The binder covers a stretch of β-sheet on a VOC domain-containing protein from Intestinibaculum porci, together with nearby loops and the edge of a helix. This surface mixes aliphatic and aromatic side chains with polar and charged ones.

Target sequence: MTEHIVYVHDPKAMKAYYTDKLGFTLLAEREGPRYVLGFENTPIRIVLASRHLATDPKQANEMPSLLLKVKDIHKVYNTMRDRGVVVSDLFELGDMKTFNFADGENHYMACWQR

Starting antibody Fv: VH: EVQLVQSGAEVKKPGASVKVSCKASGYFSTNPLTYWVRQAPGQGLEWIGEILSIIGHINFNEKFKSRATLTVDTSTSTAYLELSSLRSEDTAVYYCARRWVKIYWGQGTLVTVSS VL: DIQMTQSPSSLSASVGDRVTITCKASQNADNNFAWFQQKPGKAPKGLIRSGGPLSSGVPSRFSGSGSGTDFTLTISSLQPEDFATYYCQQRRSRPLTFGQGTKVEIK

All structures here are computed, and the binding effects estimated from them have not been checked by experiment. Binder residues are labeled HC (heavy chain) or LC (light chain), and unlabeled residues belong to the target. Numbering is sequential along each chain, without an antibody scheme.

In the starting design, HC Ile54 and HC Ile55 rest against Leu67, HC Trp100 lies on Asn100 and Tyr108, and HC Arg99 forms a salt bridge with Asp89. Each variant is built on, and compared with, the best design so far, called the current lead.

With HC Glu50 to Pro and LC Arg91 to Tyr, predicted affinity falls. The original residues only graze Leu93 and Asp89, respectively, and the variant cannot be placed reliably on the target. Proline may disturb the strand it sits in, but the contacts offer no explanation.

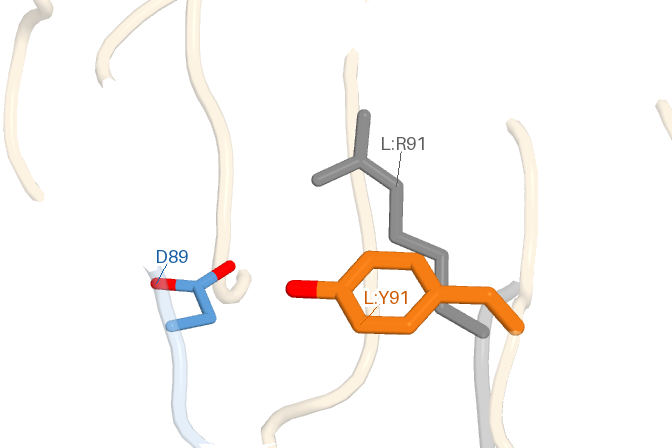
LC Arg91 to Tyr near Asp89, overlaid on the earlier design's pose, with the old side chain gray, the new one orange and target residues blue. Only one of the repeated predictions is pictured each time, with dashes for its possible hydrogen bonds; the discussion ignores those that don't recur across predictions.

HC Tyr27 to Phe with HC His57 to Leu gives a poorer predicted binder. In the current lead, these positions touch Asn61 and Leu93, respectively. Both mutations remove polar groups, but the variant's binding mode is too uncertain to show whether that matters.

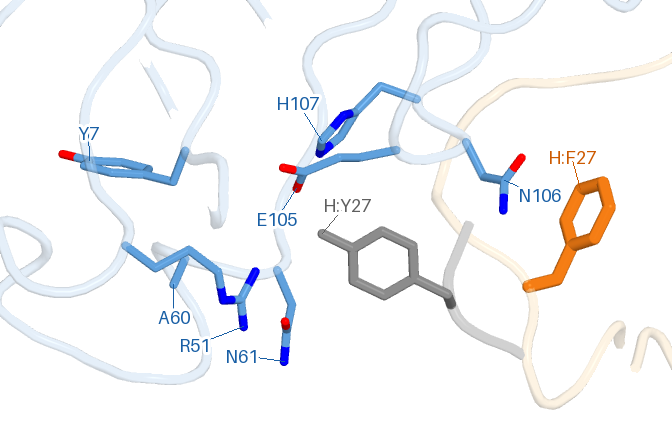
HC Tyr27 to Phe near Ala60 and Asn61, overlaid on the earlier design's pose.

Pairing HC His57 to Tyr with LC Leu96 to Arg is predicted to be beneficial, and both are carried forward. The larger ring of HC Tyr57 keeps Leu93 and reaches Met96. LC Arg96 hydrogen-bonds to the Glu92 backbone, where leucine had no lasting contact. Elsewhere, HC Val101 meets Tyr108 and LC Arg49 bonds to the Val87 backbone. Either mutation could account for the gain.

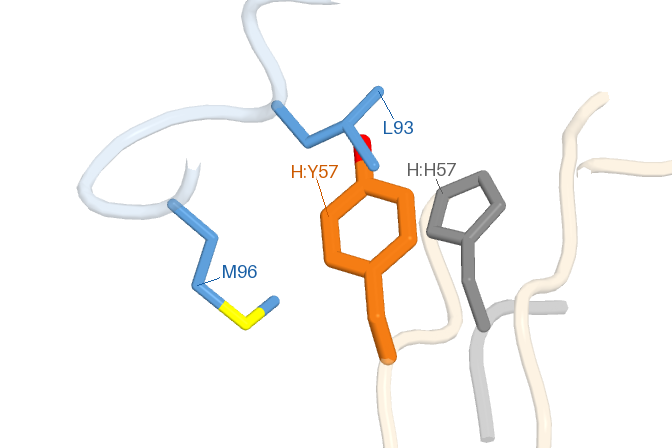
HC His57 to Tyr beside Leu93 and Met96.

LC Arg49 to Tyr with LC Arg94 to Gln is predicted to be about neutral, so the current lead stays. The framework residue LC Arg49 gives up its bond to Val87 and a salt bridge with Asp89, which tyrosine only brushes. LC position 94 remains peripheral. The contacts do not explain why these losses cost so little.

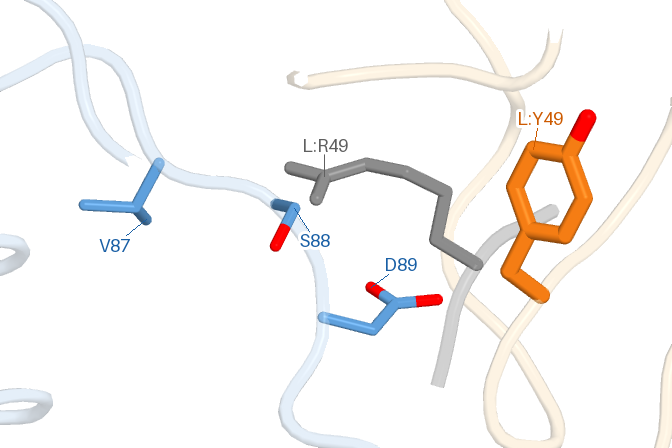
LC Arg49 to Tyr beside Val87, Ser88 and Asp89.

On combining HC Pro32 to Arg, HC Val101 to Trp and LC Arg96 to Lys, predicted affinity falls sharply. No dependable complex emerges. Tryptophan may be too bulky for valine's place against Val86 and Tyr108, and lysine may not reproduce arginine's bond to the Glu92 backbone.

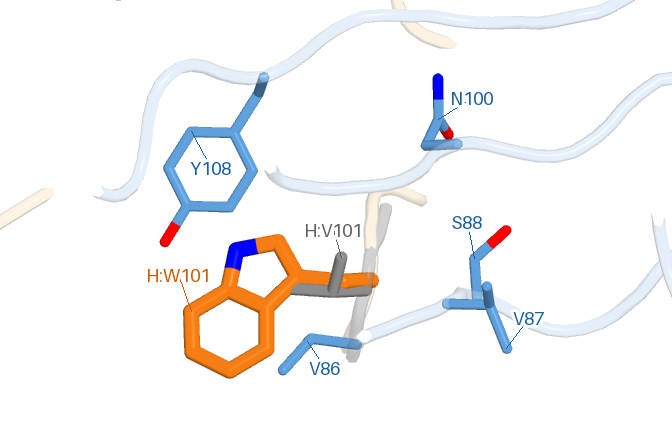
HC Val101 to Trp near Val86, Asn100 and Tyr108.

HC Asn31 to Leu, HC Trp100 to Leu and LC Pro53 to Arg make a better predicted binder, which becomes the current lead. Where proline made no stable contact, LC Arg53 hydrogen-bonds to Tyr77 and pairs with the charge of Asp89, and LC Ser50 also gains a bond to Asp89. HC Leu100 still covers Asn100 and Tyr108, while HC Leu31 skims Ser65. The new polar network plausibly helps, though no mutation is isolated.

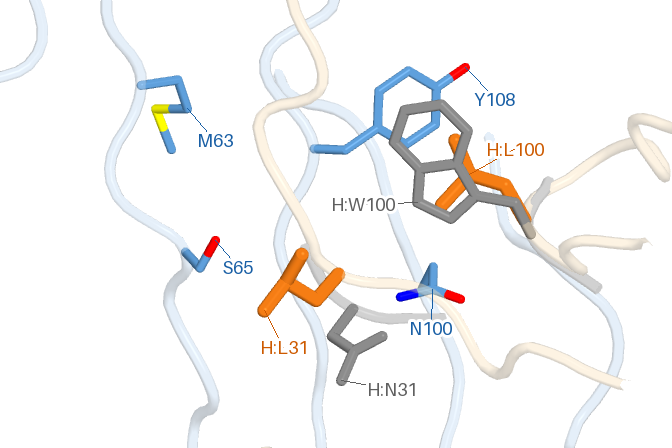
HC Trp100 to Leu and HC Asn31 to Leu near Ser65, Asn100 and Tyr108.

Together, HC Thr30 to Val, HC Leu31 to Tyr and LC Arg49 to Glu are predicted to be deleterious. HC Tyr31 settles against Ser65, but HC Val30 holds no contact and HC Val101 leaves Ser88. LC Glu49 loses the Val87 bond and puts a negative charge beside Asp89, probably turning attraction into repulsion.

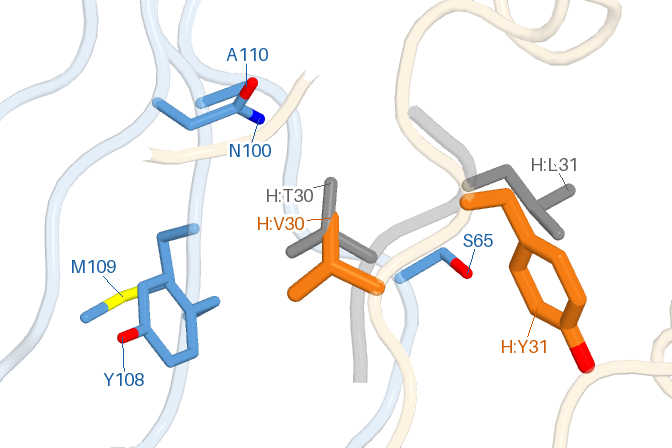
HC Leu31 to Tyr and HC Thr30 to Val near Ser65, Tyr108 and Met109.

The variant with HC Leu33 to Val and HC Tyr57 to Phe is a much poorer predicted binder. Both original side chains lean on Leu93, and the tyrosine also touches Met96. A shorter reach or the missing hydroxyl could matter, but the variant has no trustworthy placement from which to judge.

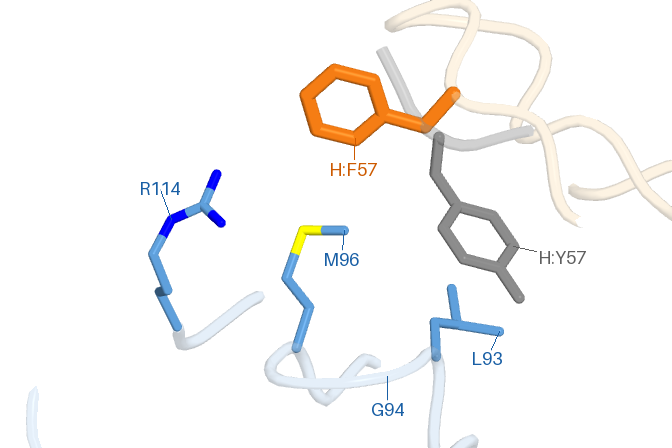
HC Tyr57 to Phe near Leu93 and Met96, overlaid on the earlier design's pose.

After HC Ser29 to Asp and HC Leu52 to Val, predicted affinity falls steeply. Both positions touch the target only lightly, before and after, so the effect looks indirect. HC Tyr27 and HC Thr30 gain contacts, but HC Ile55 loses Leu67, HC Tyr57 loses Met96 and HC Leu100 loses Tyr108, suggesting a looser hydrophobic fit across the sheet.

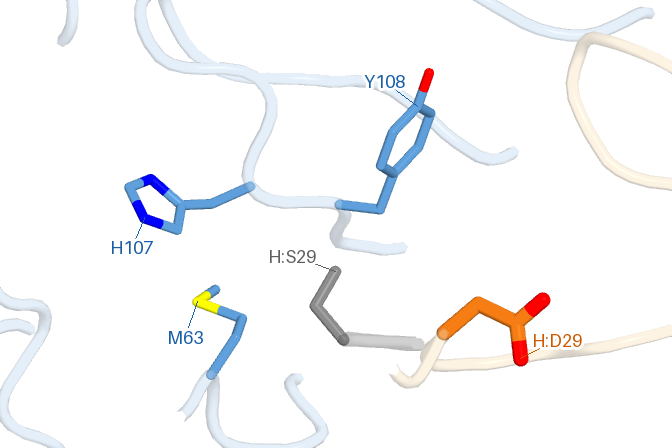
HC Ser29 to Asp near Met63, His107 and Tyr108.

The combination of HC Thr30 to Tyr, LC Arg94 to Leu and LC Arg96 to Gly is predicted to be strongly deleterious. HC Tyr30 makes fuller contact with Ser65, but neither new LC residue engages the target, and glycine has no side chain to bond to the Glu92 backbone. That loss may contribute, as may HC Ile55 parting from Leu67 and HC Val101 from Ser88.

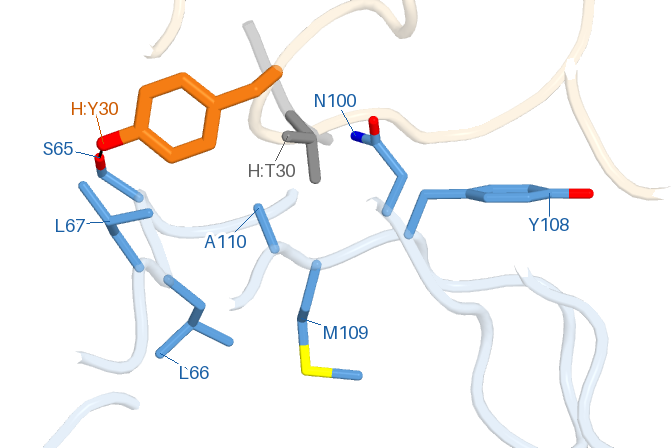
HC Thr30 to Tyr near Ser65, Leu67 and Tyr108.

With HC Ile55 to Phe, LC Arg92 to Lys and LC Arg94 to Asn, predicted affinity rises, and all three are kept. HC Phe55 occupies the same patch of Leu67, Met96 and Trp112, which a ring may fill better. LC Lys92 turns a glancing contact with Glu92 into a salt bridge, and LC Asn32 adds a hydrogen bond there. HC Leu31 gains Tyr108, while HC Tyr57 releases Met96 and LC Asn94 sits clear of the target.

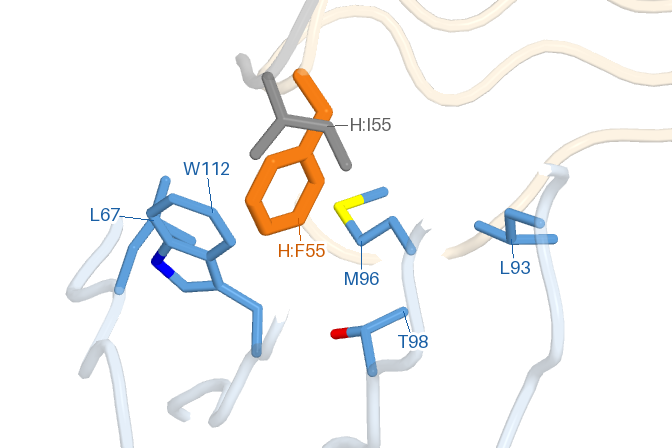
HC Ile55 to Phe among Leu67, Met96 and Trp112.

HC Leu100 to Gly with LC Arg49 to Trp yields a poorer predicted binder. Glycine removes the side chain lying over Asn100 and Tyr108, and tryptophan replaces neither of arginine's polar links to Val87 and Asp89. HC Val101 picks up Asn100 and Phe101, but HC Leu31 comes away from Tyr108 and Met109.

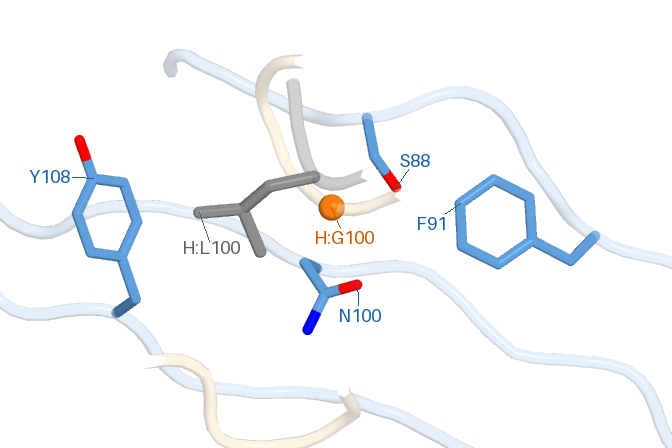
HC Leu100 to Gly near Ser88, Asn100 and Tyr108.

When HC Tyr27 to Leu joins LC Arg49 to Leu and LC Ser50 to Glu, predicted affinity falls a long way. LC Leu49 drops arginine's polar links, and LC Glu50 confronts Asp89 with a like charge where serine offered hydrogen bonds. The salt bridges from LC Arg91 to Asp89 and LC Lys92 to Glu92 also disappear, suggesting wider disruption. HC Leu27 merely grazes Asn61.

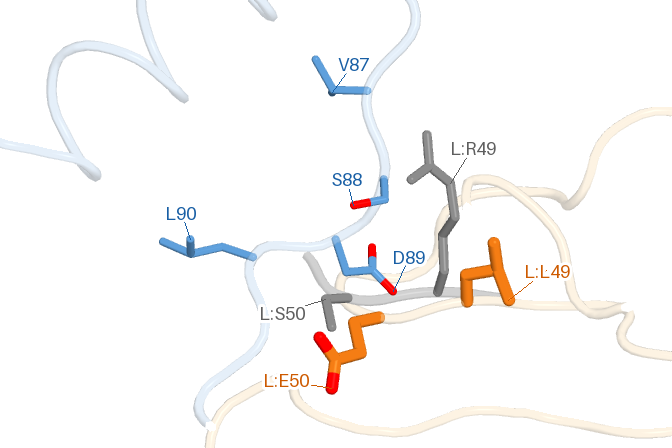
LC Ser50 to Glu and LC Arg49 to Leu near Val87 and Asp89.

LC Arg49 to Leu, now with LC Arg96 to Asn, is predicted to be deleterious. The bonds to the Val87 and Glu92 backbones are lost, along with the salt bridge from LC Arg49 to Asp89. LC Asn32 and LC Lys92 also let go of Glu92. Asparagine can donate hydrogen bonds but is probably too short here.

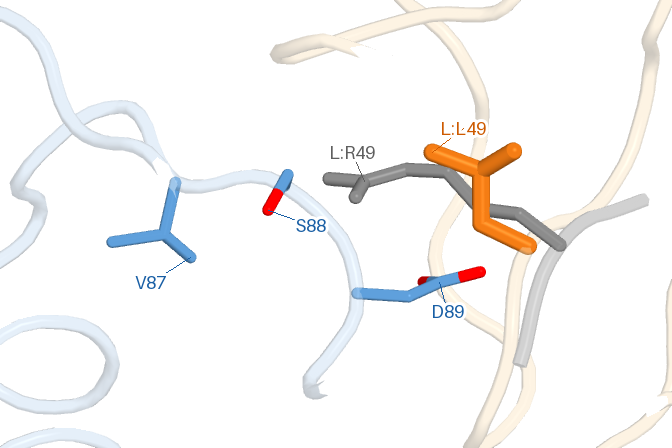
LC Arg49 to Leu beside Val87, Ser88 and Asp89.

HC Leu31 to Asp, HC Phe55 to Ile and LC Arg49 to His produce a far poorer predicted binder. HC Asp31 abandons Tyr108 and Met109, plausibly because a carboxylate suits them badly. HC Ile55 keeps Met96 and Trp112 but misses Leu67. LC His49 touches Asp89 without a salt bridge and makes no bond to Val87.

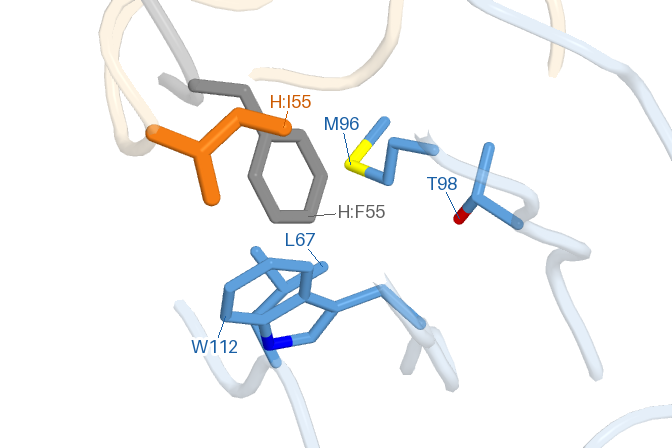
HC Phe55 to Ile among Leu67, Met96 and Trp112.

With HC Leu52 to Ile, HC Ile54 to Ala and HC Arg99 to Glu, predicted affinity rises, and the variant becomes the current lead. HC Glu99 gives up a salt bridge and sits near the like charge of Asp89, yet it bonds to that residue's backbone, keeps Phe91 and adds Ser88. Nearby LC arginines may offset the repulsion. HC Ala54 still reaches Leu67, while HC Ile52 and HC Leu33 ease off Leu93. HC Phe55 gains Thr98, and HC Leu100 forms a backbone hydrogen bond with Asn100. The three mutations' contributions cannot be separated.

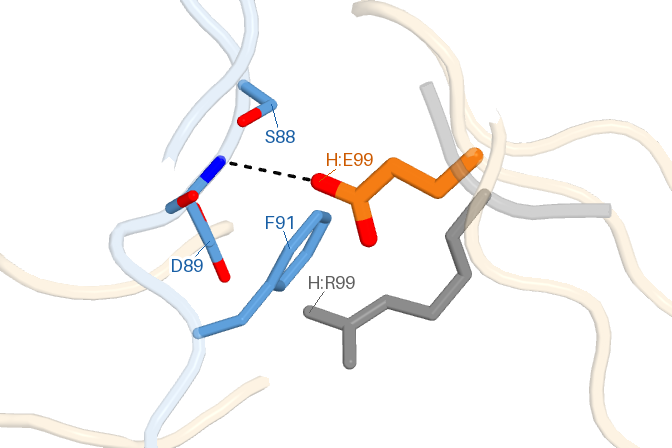
HC Arg99 to Glu beside Ser88, Asp89 and Phe91.

This design is the best overall, and a far better predicted binder than the start: VH: EVQLVQSGAEVKKPGASVKVSCKASGYFSTLPLTYWVRQAPGQGLEWIGEIISAFGYINFNEKFKSRATLTVDTSTSTAYLELSSLRSEDTAVYYCARELVKIYWGQGTLVTVSS VL: DIQMTQSPSSLSASVGDRVTITCKASQNADNNFAWFQQKPGKAPKGLIRSGGRLSSGVPSRFSGSGSGTDFTLTISSLQPEDFATYYCQQRKSNPRTFGQGTKVEIK

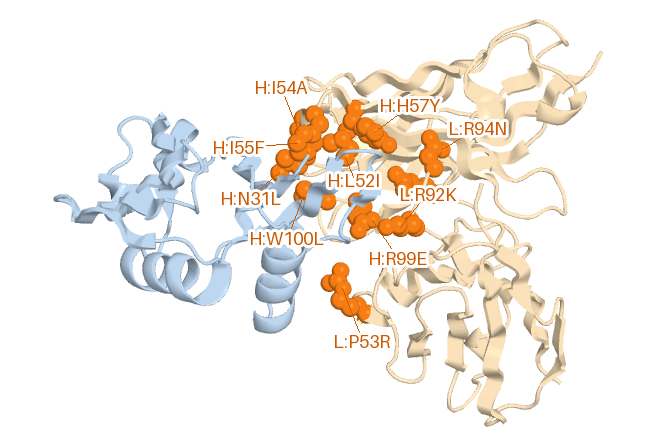
The final complex, with the target pale blue, the binder pale orange and side chains that differ from the start as orange spheres.

For this target, the predictions favor hydrophobic HC side chains across the sheet: Phe55 against the target's Leu67, Met96 and Trp112, with HC Tyr57 on Leu93 and HC Leu33 on Phe91. Around Tyr108 they favor medium aliphatic residues, namely HC Leu31, HC Leu100 and HC Val101. The acidic stretch suits positive charges and hydrogen-bond donors, with LC Ser50, LC Arg53 and LC Arg91 at Asp89, LC Lys92 at Glu92, and LC Arg96 reaching the Glu92 backbone. LC Arg49 is a sensible default, although a variant with tyrosine there is predicted to be neutral.

The predictions disfavor acids at LC 49, LC 50 or HC 31, shorter side chains at LC 96, glycine at HC 100 and tryptophan at HC 101. An acid near Asp89 appears acceptable at HC 99, where it finds a backbone partner. Because every variant carries several mutations, each of these preferences is an inference from combinations.